# Minibinder variants against a bacterial methylated-DNA--[protein]-cysteine S-methyltransferase

Target sequence: MRLAYETGFGTGWVVFEGDTILETVLPGGSTPDTPICTDPPPEVEMLTACLDRYFGGDPNAWKPDQELVDRAHTPFLRAVYRVVSAIPPGHVMSYGEVAAAAGSPGAARAVGQAMARNRFAPIIPCHRVVPASGGIGRYGGGPDLKRAMLDMEAAGG

Starting binder sequence: SFDEVMDRGLELLDAVRKNGGANAERYERIFKEIVEELEAMDTDDASAFKEFLIDEYIVKMERQQ

This is the structural model for those sequences.
């Protein structure tokens, strides 16, 4: 099932099965090939409302979500999700800093792959992970969206 | 090299997503080969990417059941 949230950056989606969140799709992303939901579970409805508020300019629309962190099966990915989820709005970490904080200081490239394939953006806030070199880096929603999100968070901080 | 093994792992994940369970035994053999190659590398990146790949493979197989 999928449920839309509408933003100034385009349509995003929450993909779910029963009351389980499977993934989130950033605004302007590809439409999932799952059926449209007409009677969403309360948890899915709450998540889409949080995403609406966030992209409407509220950098504090949700709190860190331990349940999504716990969806990681392996110690490495769980540690990465935990570290990234703890980055407050208006703050950033480098890929290398996330790797070190996750207990694998040489794993910056693996962190990069984990962020590129983050199923729960922006709730797991991988947009707050940037290259040490000072650029914007890669983002599933594209560099313009990542920049806009970081700018909004910095202004709201 | 780590780059080559990483690229093969990412290609496997994409293939599983696109083709579903039609080639499940073949994908599992390839998955195990890639994991073994990563285990033979003694680096943080290889160990961490192995865990990431296992995580993603589990999720993709769960969605196809």
């Amino acid at each position: 099932m999928r449920l839309a949230y509408e933003t100034g950056f385009g349509t995003g989606w929450v993909v779910f099965e029963g009351d389980t969140i499977l993934e989130t799709v950033l605004p302007g992303g590809s439409t999932p090939d799952t059926p449209i939901c007409t009677d969403p579970p309360p948890e899915v409805e709450m998540l889409t409302a949080c995403l609406d508020r966030y992209f409407g300019g509220d950098p504090n629309a949700w709190k860190p979500d331990q349940e999504l962190v716990d969806r990681a099966h392996t110690p490495f990915l769980r540690a990465v999700y935990r570290v990234v989820s703890a980055i407050p709005p208006g703050h950033v970490m480098s890929y290398g800093e996330v790797a070190a904080a996750a207990g694998s200081p040489g794993a910056a490239r693996a962190v990069g792959q984990a962020m590129a394939r983050n199923r729960f953006a922006p709730i797991i806030p991988c947009h707050r992970v940037v290259p040490a070199s000072g650029g914007i880096g890669r983002y599933g929603g594209g560099p313009d969206l990542k920049r806009a999100m970081l700018d909004m968070e910095a202004a709201g901080g | 090299s780590f780059d080559e093994v990483m690229d093969r792992g990412l290609e496997l994940l994409d293939a599983v997503r696109k083709n579903g369970g039609a080639n499940a035994e073949r994908y599992e053999r390839i998955f195990k080969e890639i994991v073994e190659e990563l285990e033979a590398m003694d680096t943080d990146d290889a160990s961490a990417f192995k865990e990431f790949l296992i995580d993603e493979y589990i999720v993709k197989m769960e969605r196809q059941q």

All structures and binding changes here came from a model's predictions for each variant, and none was measured.

## 1. Variant D44->W/V59->D

With D44->W/V59->D introduced, the predicted affinity of the binder for the target fell sharply. In the starting design, which served as the first template, D44 on binder helix 3 had rested against target S104, G106 and A107 and hydrogen-bonded to the G106 backbone. V59, farther along that helix, had lain against target R119. The model could not place the variant reliably, so its contacts were unknown. Tryptophan may have been too bulky beside the target loop, but the two swaps could not be judged separately.

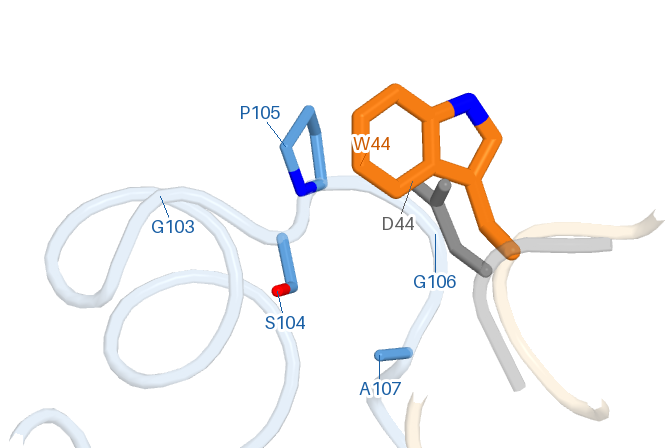
The binder's D44->W swap beside target G103 through A107, with the old side chain in gray, the new one in orange and target residues in blue. Only one of the repeated predictions is pictured each time, with dashes for its possible hydrogen bonds; the discussion ignores those that don't recur across predictions.

## 2. Variant A48->G

The predicted binding verdict for A48->G was an improvement. A48, on binder helix 3, had pressed against the ring of target F76, whereas glycine only grazed F76 and A110. Glycine usually costs a helix some stability, so the gain suggested a tight spot where losing even a methyl group let the two proteins settle together more easily. This variant became the template.

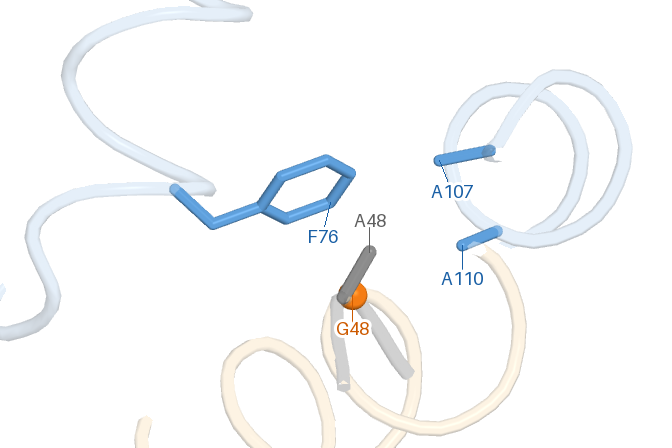
The binder's A48->G swap near target F76, A107 and A110.

## 3. Variant F2->A/F52->V

By the model's reckoning, F2->A/F52->V made a stronger binder than the template. F2, on binder helix 1, had leaned on target R109, and alanine gave up that contact. On helix 3, F52 had covered target Q113, A114 and R117. The smaller valine kept Q113 and A114 and met L77 in place of R117.

Nearby, binder F49 gained contact with target R109 and A110, and binder D45 formed a salt bridge with R109. Binder D14 lost its salt bridge to target R117, and binder D55 lost contact with target A72 and its hydrogen bond to the T74 backbone. Removing the rings may have let helix 3 seat more closely, though neither swap could be credited alone. Both were carried into the new template.

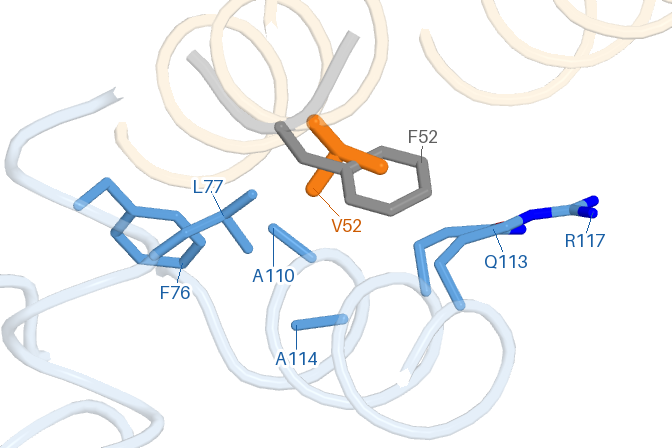
The binder's F52->V swap among target F76, L77, A110, Q113, A114 and R117.

## 4. Variant I30->M

The next swap was I30->M, and predicted binding was essentially unchanged. Position 30 lay on binder helix 2, and neither isoleucine nor methionine there made lasting contact with the target. Exchanging hydrophobic side chains away from the interface seemed to matter little, and the template stayed as it was.

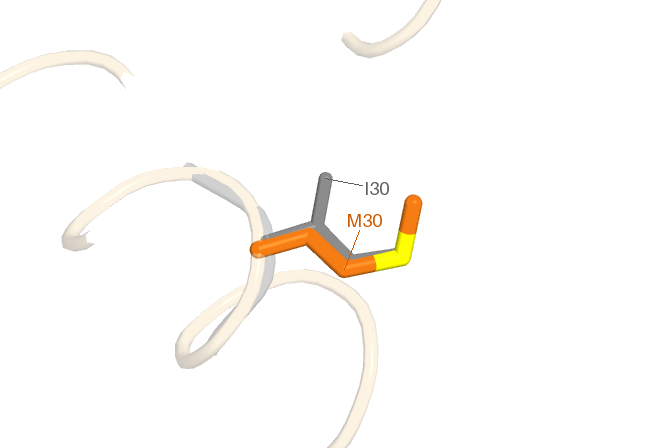
The binder's I30->M swap, with no target residue near enough to be drawn.

## 5. Variant D3->E/F49->V/D55->V

Once D3->E/F49->V/D55->V was introduced, the modelled affinity dropped steeply. In the template, binder D3 had formed a salt bridge with target R109, and F49 had spread across target R109, A110 and Q113. Binder D55 had hydrogen-bonded to the target H73 backbone, touched L77 and paired with R119.

No trustworthy arrangement of the complex emerged. Glutamate preserved the charge at position 3, so the likelier culprits were the valines, one offering less surface than the ring and the other lacking a carboxylate. The swaps were discarded.

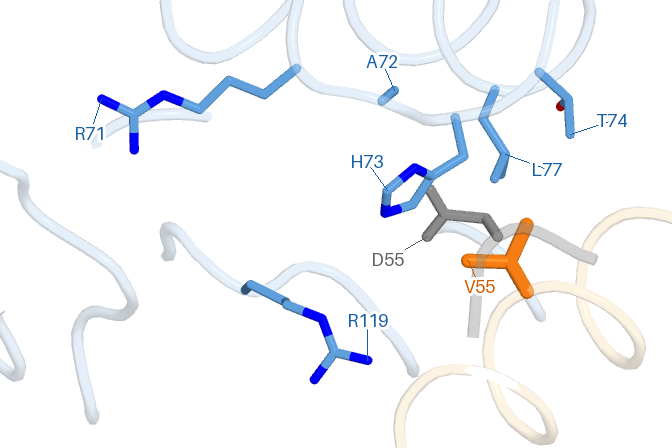
The binder's D55->V swap near target R71 through T74, L77 and R119.

## 6. Variant L10->Y/G48->V/E56->D

For L10->Y/G48->V/E56->D, the computed verdict on binding was much worse. On binder helix 1, tyrosine kept the contact L10 had made with target R117 and added a hydrogen bond to Q113. V48 pushed against target F76, A107 and A110, where glycine had left room. Binder E56 had lain along target R117 and formed a salt bridge with R119, but the shorter aspartate only brushed R117.

Despite some new contacts elsewhere, binder D45 lost its salt bridge to target R109, and binder M6 left Q113. Crowding at position 48 would fit the earlier gain from glycine, although the lost charge pairs could also have contributed. The template was retained.

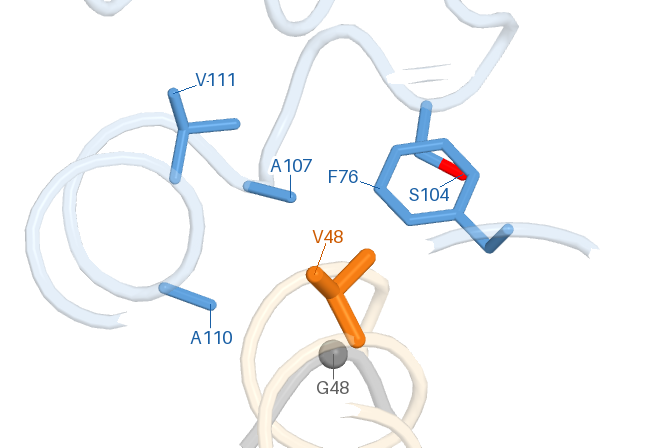
The binder's G48->V swap facing target F76, S104, A107, A110 and V111.

## 7. Variant E51->H/R63->K

The model judged E51->H/R63->K a weaker binder than the template. E51, on binder helix 3, had hydrogen-bonded to target T74 and to the backbone of F76, near the start of a target helix. Such exposed backbone amides generally suit a carboxylate. Histidine still touched both residues, but only the hydrogen bond made through the binder's own backbone survived.

Binder R63 had paired with target E23 and bonded to the L22 backbone, while lysine scarcely reached E23. Either loss could have explained the decline, and neither swap was kept.

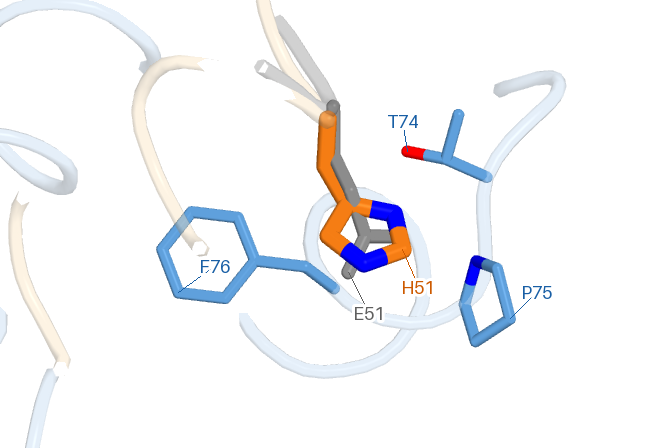
The binder's E51->H swap beside target T74, P75 and F76.

## 8. Variant D55->A/E56->D

The binder next received D55->A/E56->D, and predicted binding declined. Alanine still touched target H73 but lost the hydrogen bond to its backbone, the contact with L77 and the salt bridge to R119. D56 formed a salt bridge with target R117 instead of R119. Both acids on this turn of helix 3 had thus let go of R119, and the new pairing apparently did not compensate. The template stood.

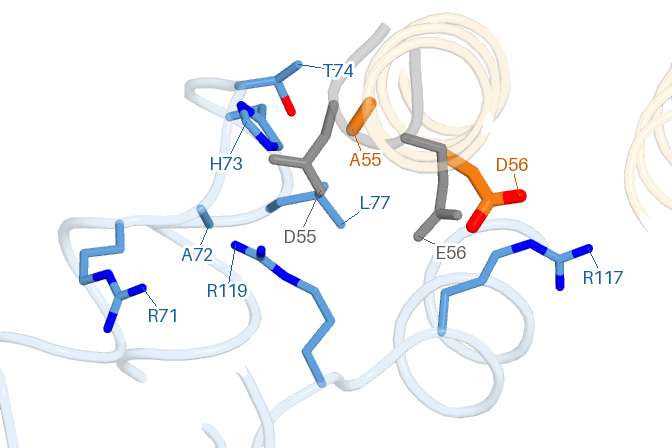
The binder's D55->A/E56->D swaps near target R71 through T74, L77, R117 and R119.

## 9. Variant L10->Q

With L10->Q in place, the expected affinity for the target fell. Leucine had rested against target R117, and glutamine hydrogen-bonded to it instead. Binder E56 also gained a salt bridge to R117, and binder V52 reached target F76, so the contacts gave no clear reason for the decline. Possibly an exposed hydrogen bond, competing with water, was worth less than leucine's nonpolar surface. L10 stayed in the template.

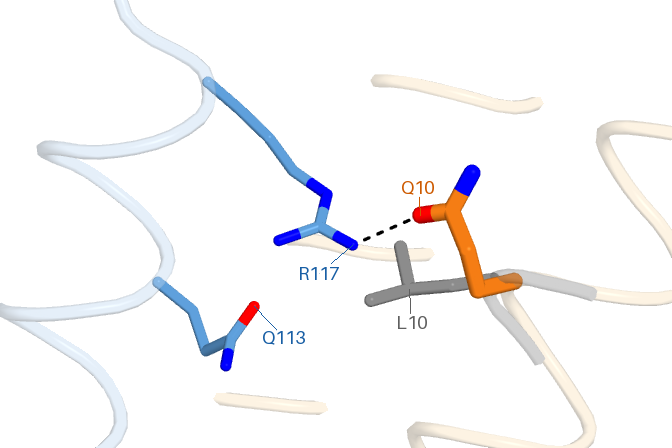
The binder's L10->Q swap next to target Q113 and R117.

## 10. Variant I54->E

The modelled binding verdict on I54->E was a change for the worse. I54, on binder helix 3, had sat against target T74, which glutamate hardly touched. A branched hydrophobic side chain probably suited the threonine's methyl group better, and the swap also added another charge beside binder E51 and D55. Isoleucine was retained.

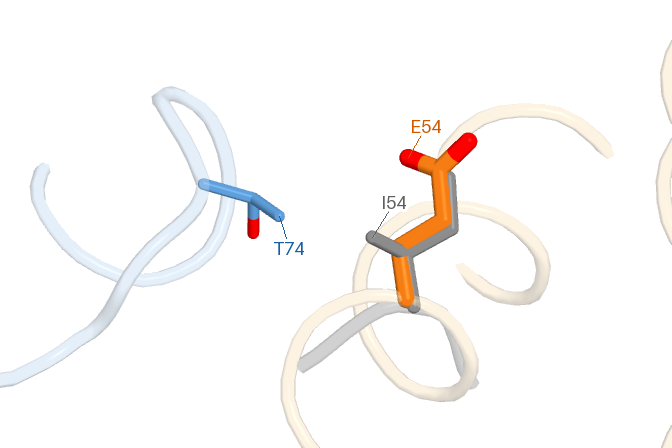
The binder's I54->E swap beside target T74.

## 11. Variant L10->Q/K50->A

By the model's estimate, L10->Q/K50->A bound more weakly than the template. Q10 again hydrogen-bonded to target R117, while position 50 on binder helix 3 stayed clear of the target as either lysine or alanine. Binder E56 gained a salt bridge to R117, but binder D55 lost its own to target R119. Since L10->Q had already done worse alone, K50->A was not needed to explain the result. Neither was adopted.

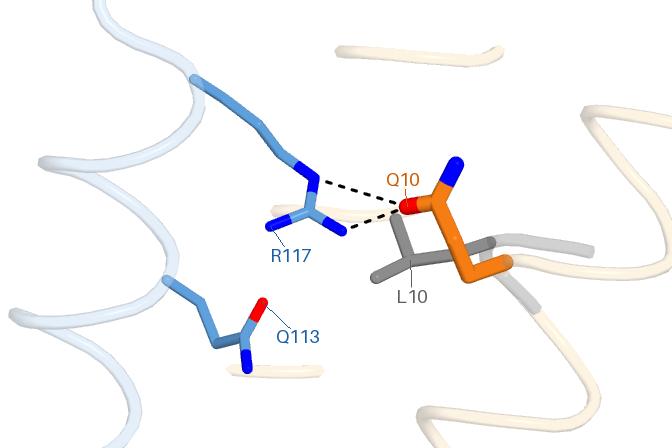
The binder's L10->Q swap with target Q113 and R117.

## 12. Variant M6->R/G48->Q

The swaps M6->R/G48->Q were made, and the computed outcome was a large decline in binding. M6, on binder helix 1, had lain against target Q113. Arginine lost that contact and brought a positive charge close to target R109.

Q48 touched target F76, S104 and A107 and hydrogen-bonded to S104, but binder D44 lost its contacts with S104 and A107. Charge repulsion and crowding at position 48 were both plausible causes, and the variant was set aside.

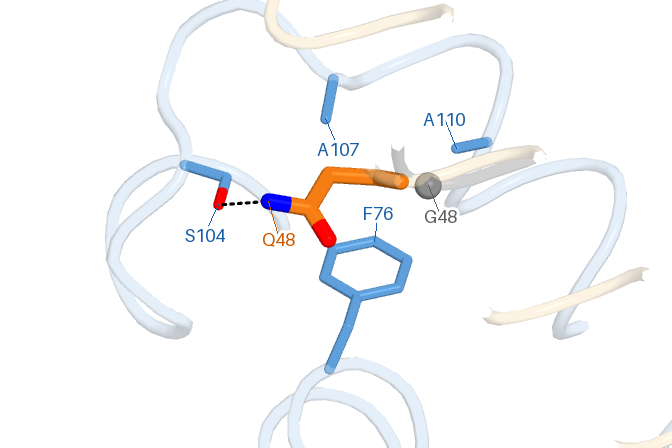
The binder's G48->Q swap among target F76, S104, A107 and A110.

## 13. Variant L10->A/F49->Y/D55->E

After L10->A/F49->Y/D55->E was introduced, the predicted affinity fell a long way. A10 no longer reached target R117, and binder M6 came away from target Q113. Y49 kept Q113 but lost the contacts phenylalanine had made with R109 and A110.

E55 preserved aspartate's interactions, and added contact with target A72 and a hydrogen bond to the T74 backbone. The visible damage therefore lay along the target helix running through R109 and R117, although no single swap was isolated. The template was unchanged.

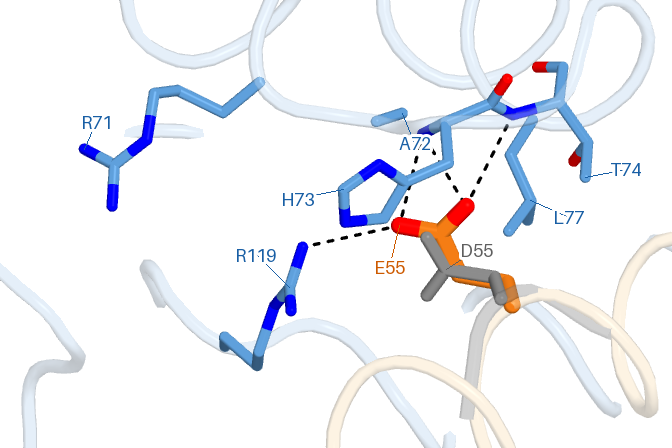
The binder's D55->E swap near target R71 through T74, L77 and R119.

## 14. Variant V52->M/D55->Y

The predicted verdict for V52->M/D55->Y was far poorer binding. Methionine touched more of the target than valine had, reaching F76, A110 and R117 while keeping L77 and Q113, though it left A114. Y55 hydrogen-bonded to target H73 but lost the backbone bond there, the L77 contact and the R119 salt bridge.

Binder helix 1 changed partners, with M6 and D7 now engaging target R109, while binder D45 lost its salt bridge to that arginine. The larger side chains may have disturbed the seating of helix 3. Both were dropped.

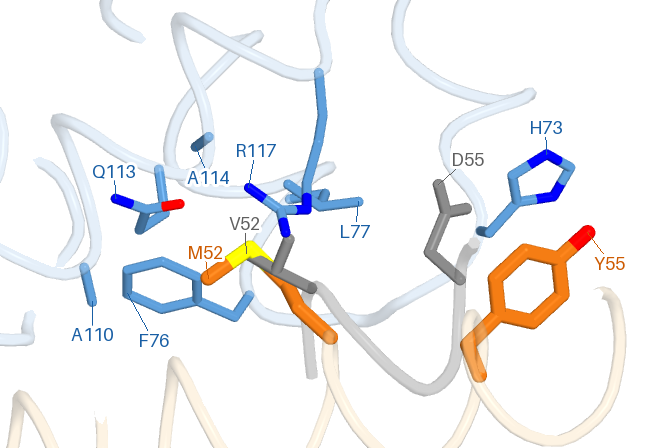
The binder's V52->M/D55->Y swaps among target H73, F76, L77, A110, Q113, A114 and R117.

## 15. Variant L10->Q/L13->I

The model rated L10->Q/L13->I a weaker binder than the template. Once more, Q10 replaced leucine's contact with target R117 by a hydrogen bond, and binder E56 paired with that arginine. Position 13, on binder helix 1, did not engage the target before or after. The result resembled L10->Q alone, with no sign of rescue by isoleucine, and the template was kept.

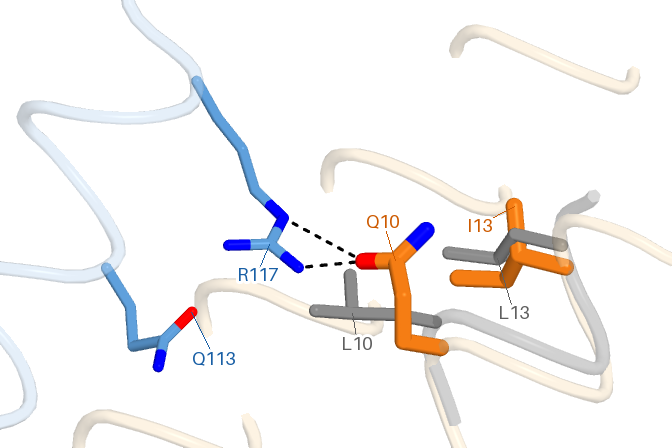
The binder's L10->Q/L13->I swaps near target Q113 and R117.

## 16. Variant G48->Y/E51->L

The binder was given G48->Y/E51->L, and modelled binding worsened greatly. Tyrosine spread over target F76, S104, G106, A107 and A110, while binder D44 lost its hold on S104 and G106, including the backbone hydrogen bond. L51 still touched target F76 but made none of glutamate's hydrogen bonds.

Every variant that enlarged position 48 had now fared badly, consistent with a lack of room, though each also carried other swaps. These two were not carried forward.

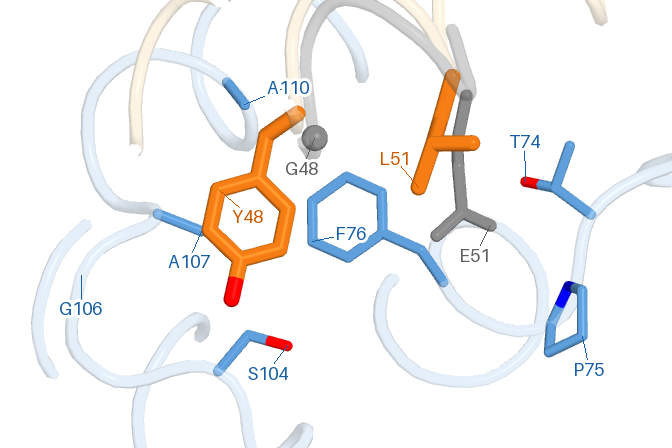
The binder's G48->Y/E51->L swaps near target T74, P75, F76, S104, G106, A107 and A110.

## 17. Variant D44->W/V52->N

With D44->W/V52->N introduced, the computed affinity dropped markedly. The model found no dependable placement for the binder, as in the other variant carrying W44. That repetition cast suspicion on tryptophan beside the target's G106 loop without proving it responsible. Asparagine also put a polar amide where valine had met target L77, Q113 and A114, a largely nonpolar site. The template remained.

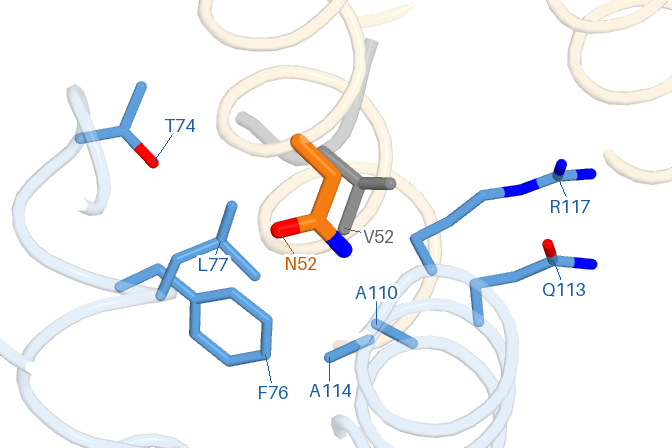
The binder's V52->N swap, laid onto the template's pose, near target T74, F76, L77, A110, Q113, A114 and R117.

## 18. Variant L10->Y/V59->M/E62->N

On L10->Y/V59->M/E62->N, the model's verdict was weaker binding. Y10 again touched target R117 and hydrogen-bonded to Q113, and again binder M6 lost its contact with Q113. M59 kept valine's contact with target R119 and added H73, which position 62 only skimmed as either residue. Binder R63 lost its bond to the target L22 backbone.

Tyrosine may have displaced M6, but the contacts did not clearly account for the decline. None of the swaps was kept.

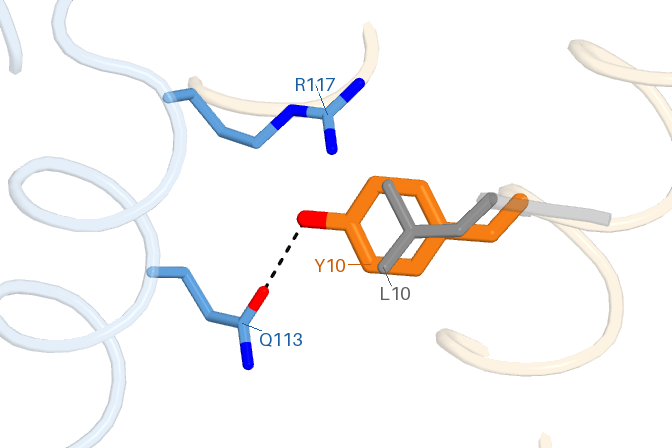
The binder's L10->Y swap beside target Q113 and R117.

## 19. Variant I30->M/D44->P/K60->E

By the model's reckoning, I30->M/D44->P/K60->E gave a stronger binder than the template. Proline stayed against target G106 and A107, giving up aspartate's S104 contact and its hydrogen bond to G106. Positions 30 and 60 remained off the interface. Binder R63 moved away from the like charge of target R119 and lost its bond to L22, while binder R17 came near target R117.

I30->M had been neutral alone, which pointed toward the other swaps without separating them. Proline might have steadied the start of helix 3, and E60 made the binder more negative opposite an arginine-rich surface. All three swaps were carried forward.

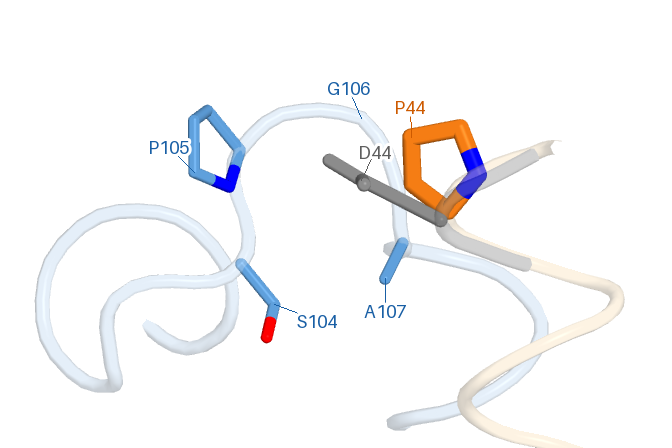
The binder's D44->P swap against target S104, P105, G106 and A107.

## The resulting design

The best design was variant 19, which carried F2->A/I30->M/D44->P/A48->G/F52->V/K60->E relative to the start. It was predicted to bind far better than the starting design, with a confidently modelled interface.

Final binder sequence: SADEVMDRGLELLDAVRKNGGANAERYERMFKEIVEELEAMDTPDASGFKEVLIDEYIVEMERQQ

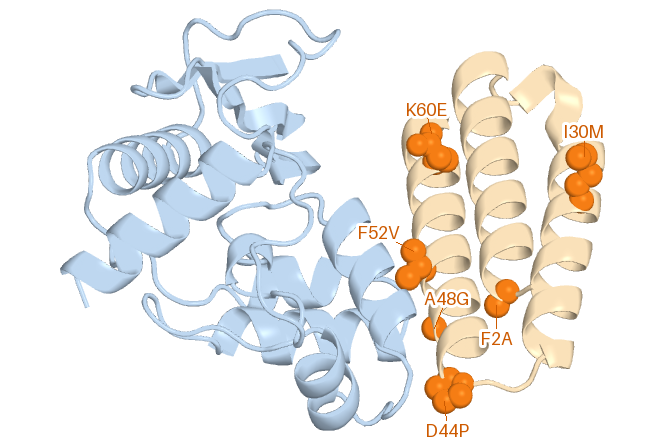
The whole final complex, with the target in pale blue, the binder in pale orange and side chains that differ from the start as orange spheres.

## What the target wanted from a binder

The predictions favored an interface carried by binder helix 3, with compact residues at its center. Glycine at 48, facing target F76 and A110, had direct support from a single swap. Valine at 52, against target L77, Q113 and A114, and proline at 44, beside the G106 loop, each arrived in an improved combination. Nonpolar contact came from binder F49 across target R109, A110 and Q113, from I54 on T74, and from I58 and V59 on H73 and R119.

Around this center, the favored designs placed acids against the target's arginines and exposed backbone. Binder D3 and D45 paired with target R109, and D45 also bonded to the backbone from A108 to A110. Binder E51 engaged target T74 and the F76 backbone, D55 held the H73 backbone, and D55 and E56 both paired with R119. At the edges, binder R63 paired with target E23 and M6 rested on Q113. Leucine at 10 fared better than every variant replacing it, although it made no clear target contact in the final model.

The predictions disfavored glutamine at 10 and glutamate at 54 as single swaps. In combinations, they disfavored bulk at 44 or 48, methionine or asparagine at 52, replacing F49, losing the acids at 51 or 55, and a positive charge near target R109. Added contacts often accompanied weaker predicted binding, so a close fit that preserved the existing polar interactions appeared to matter more than touching more of the target.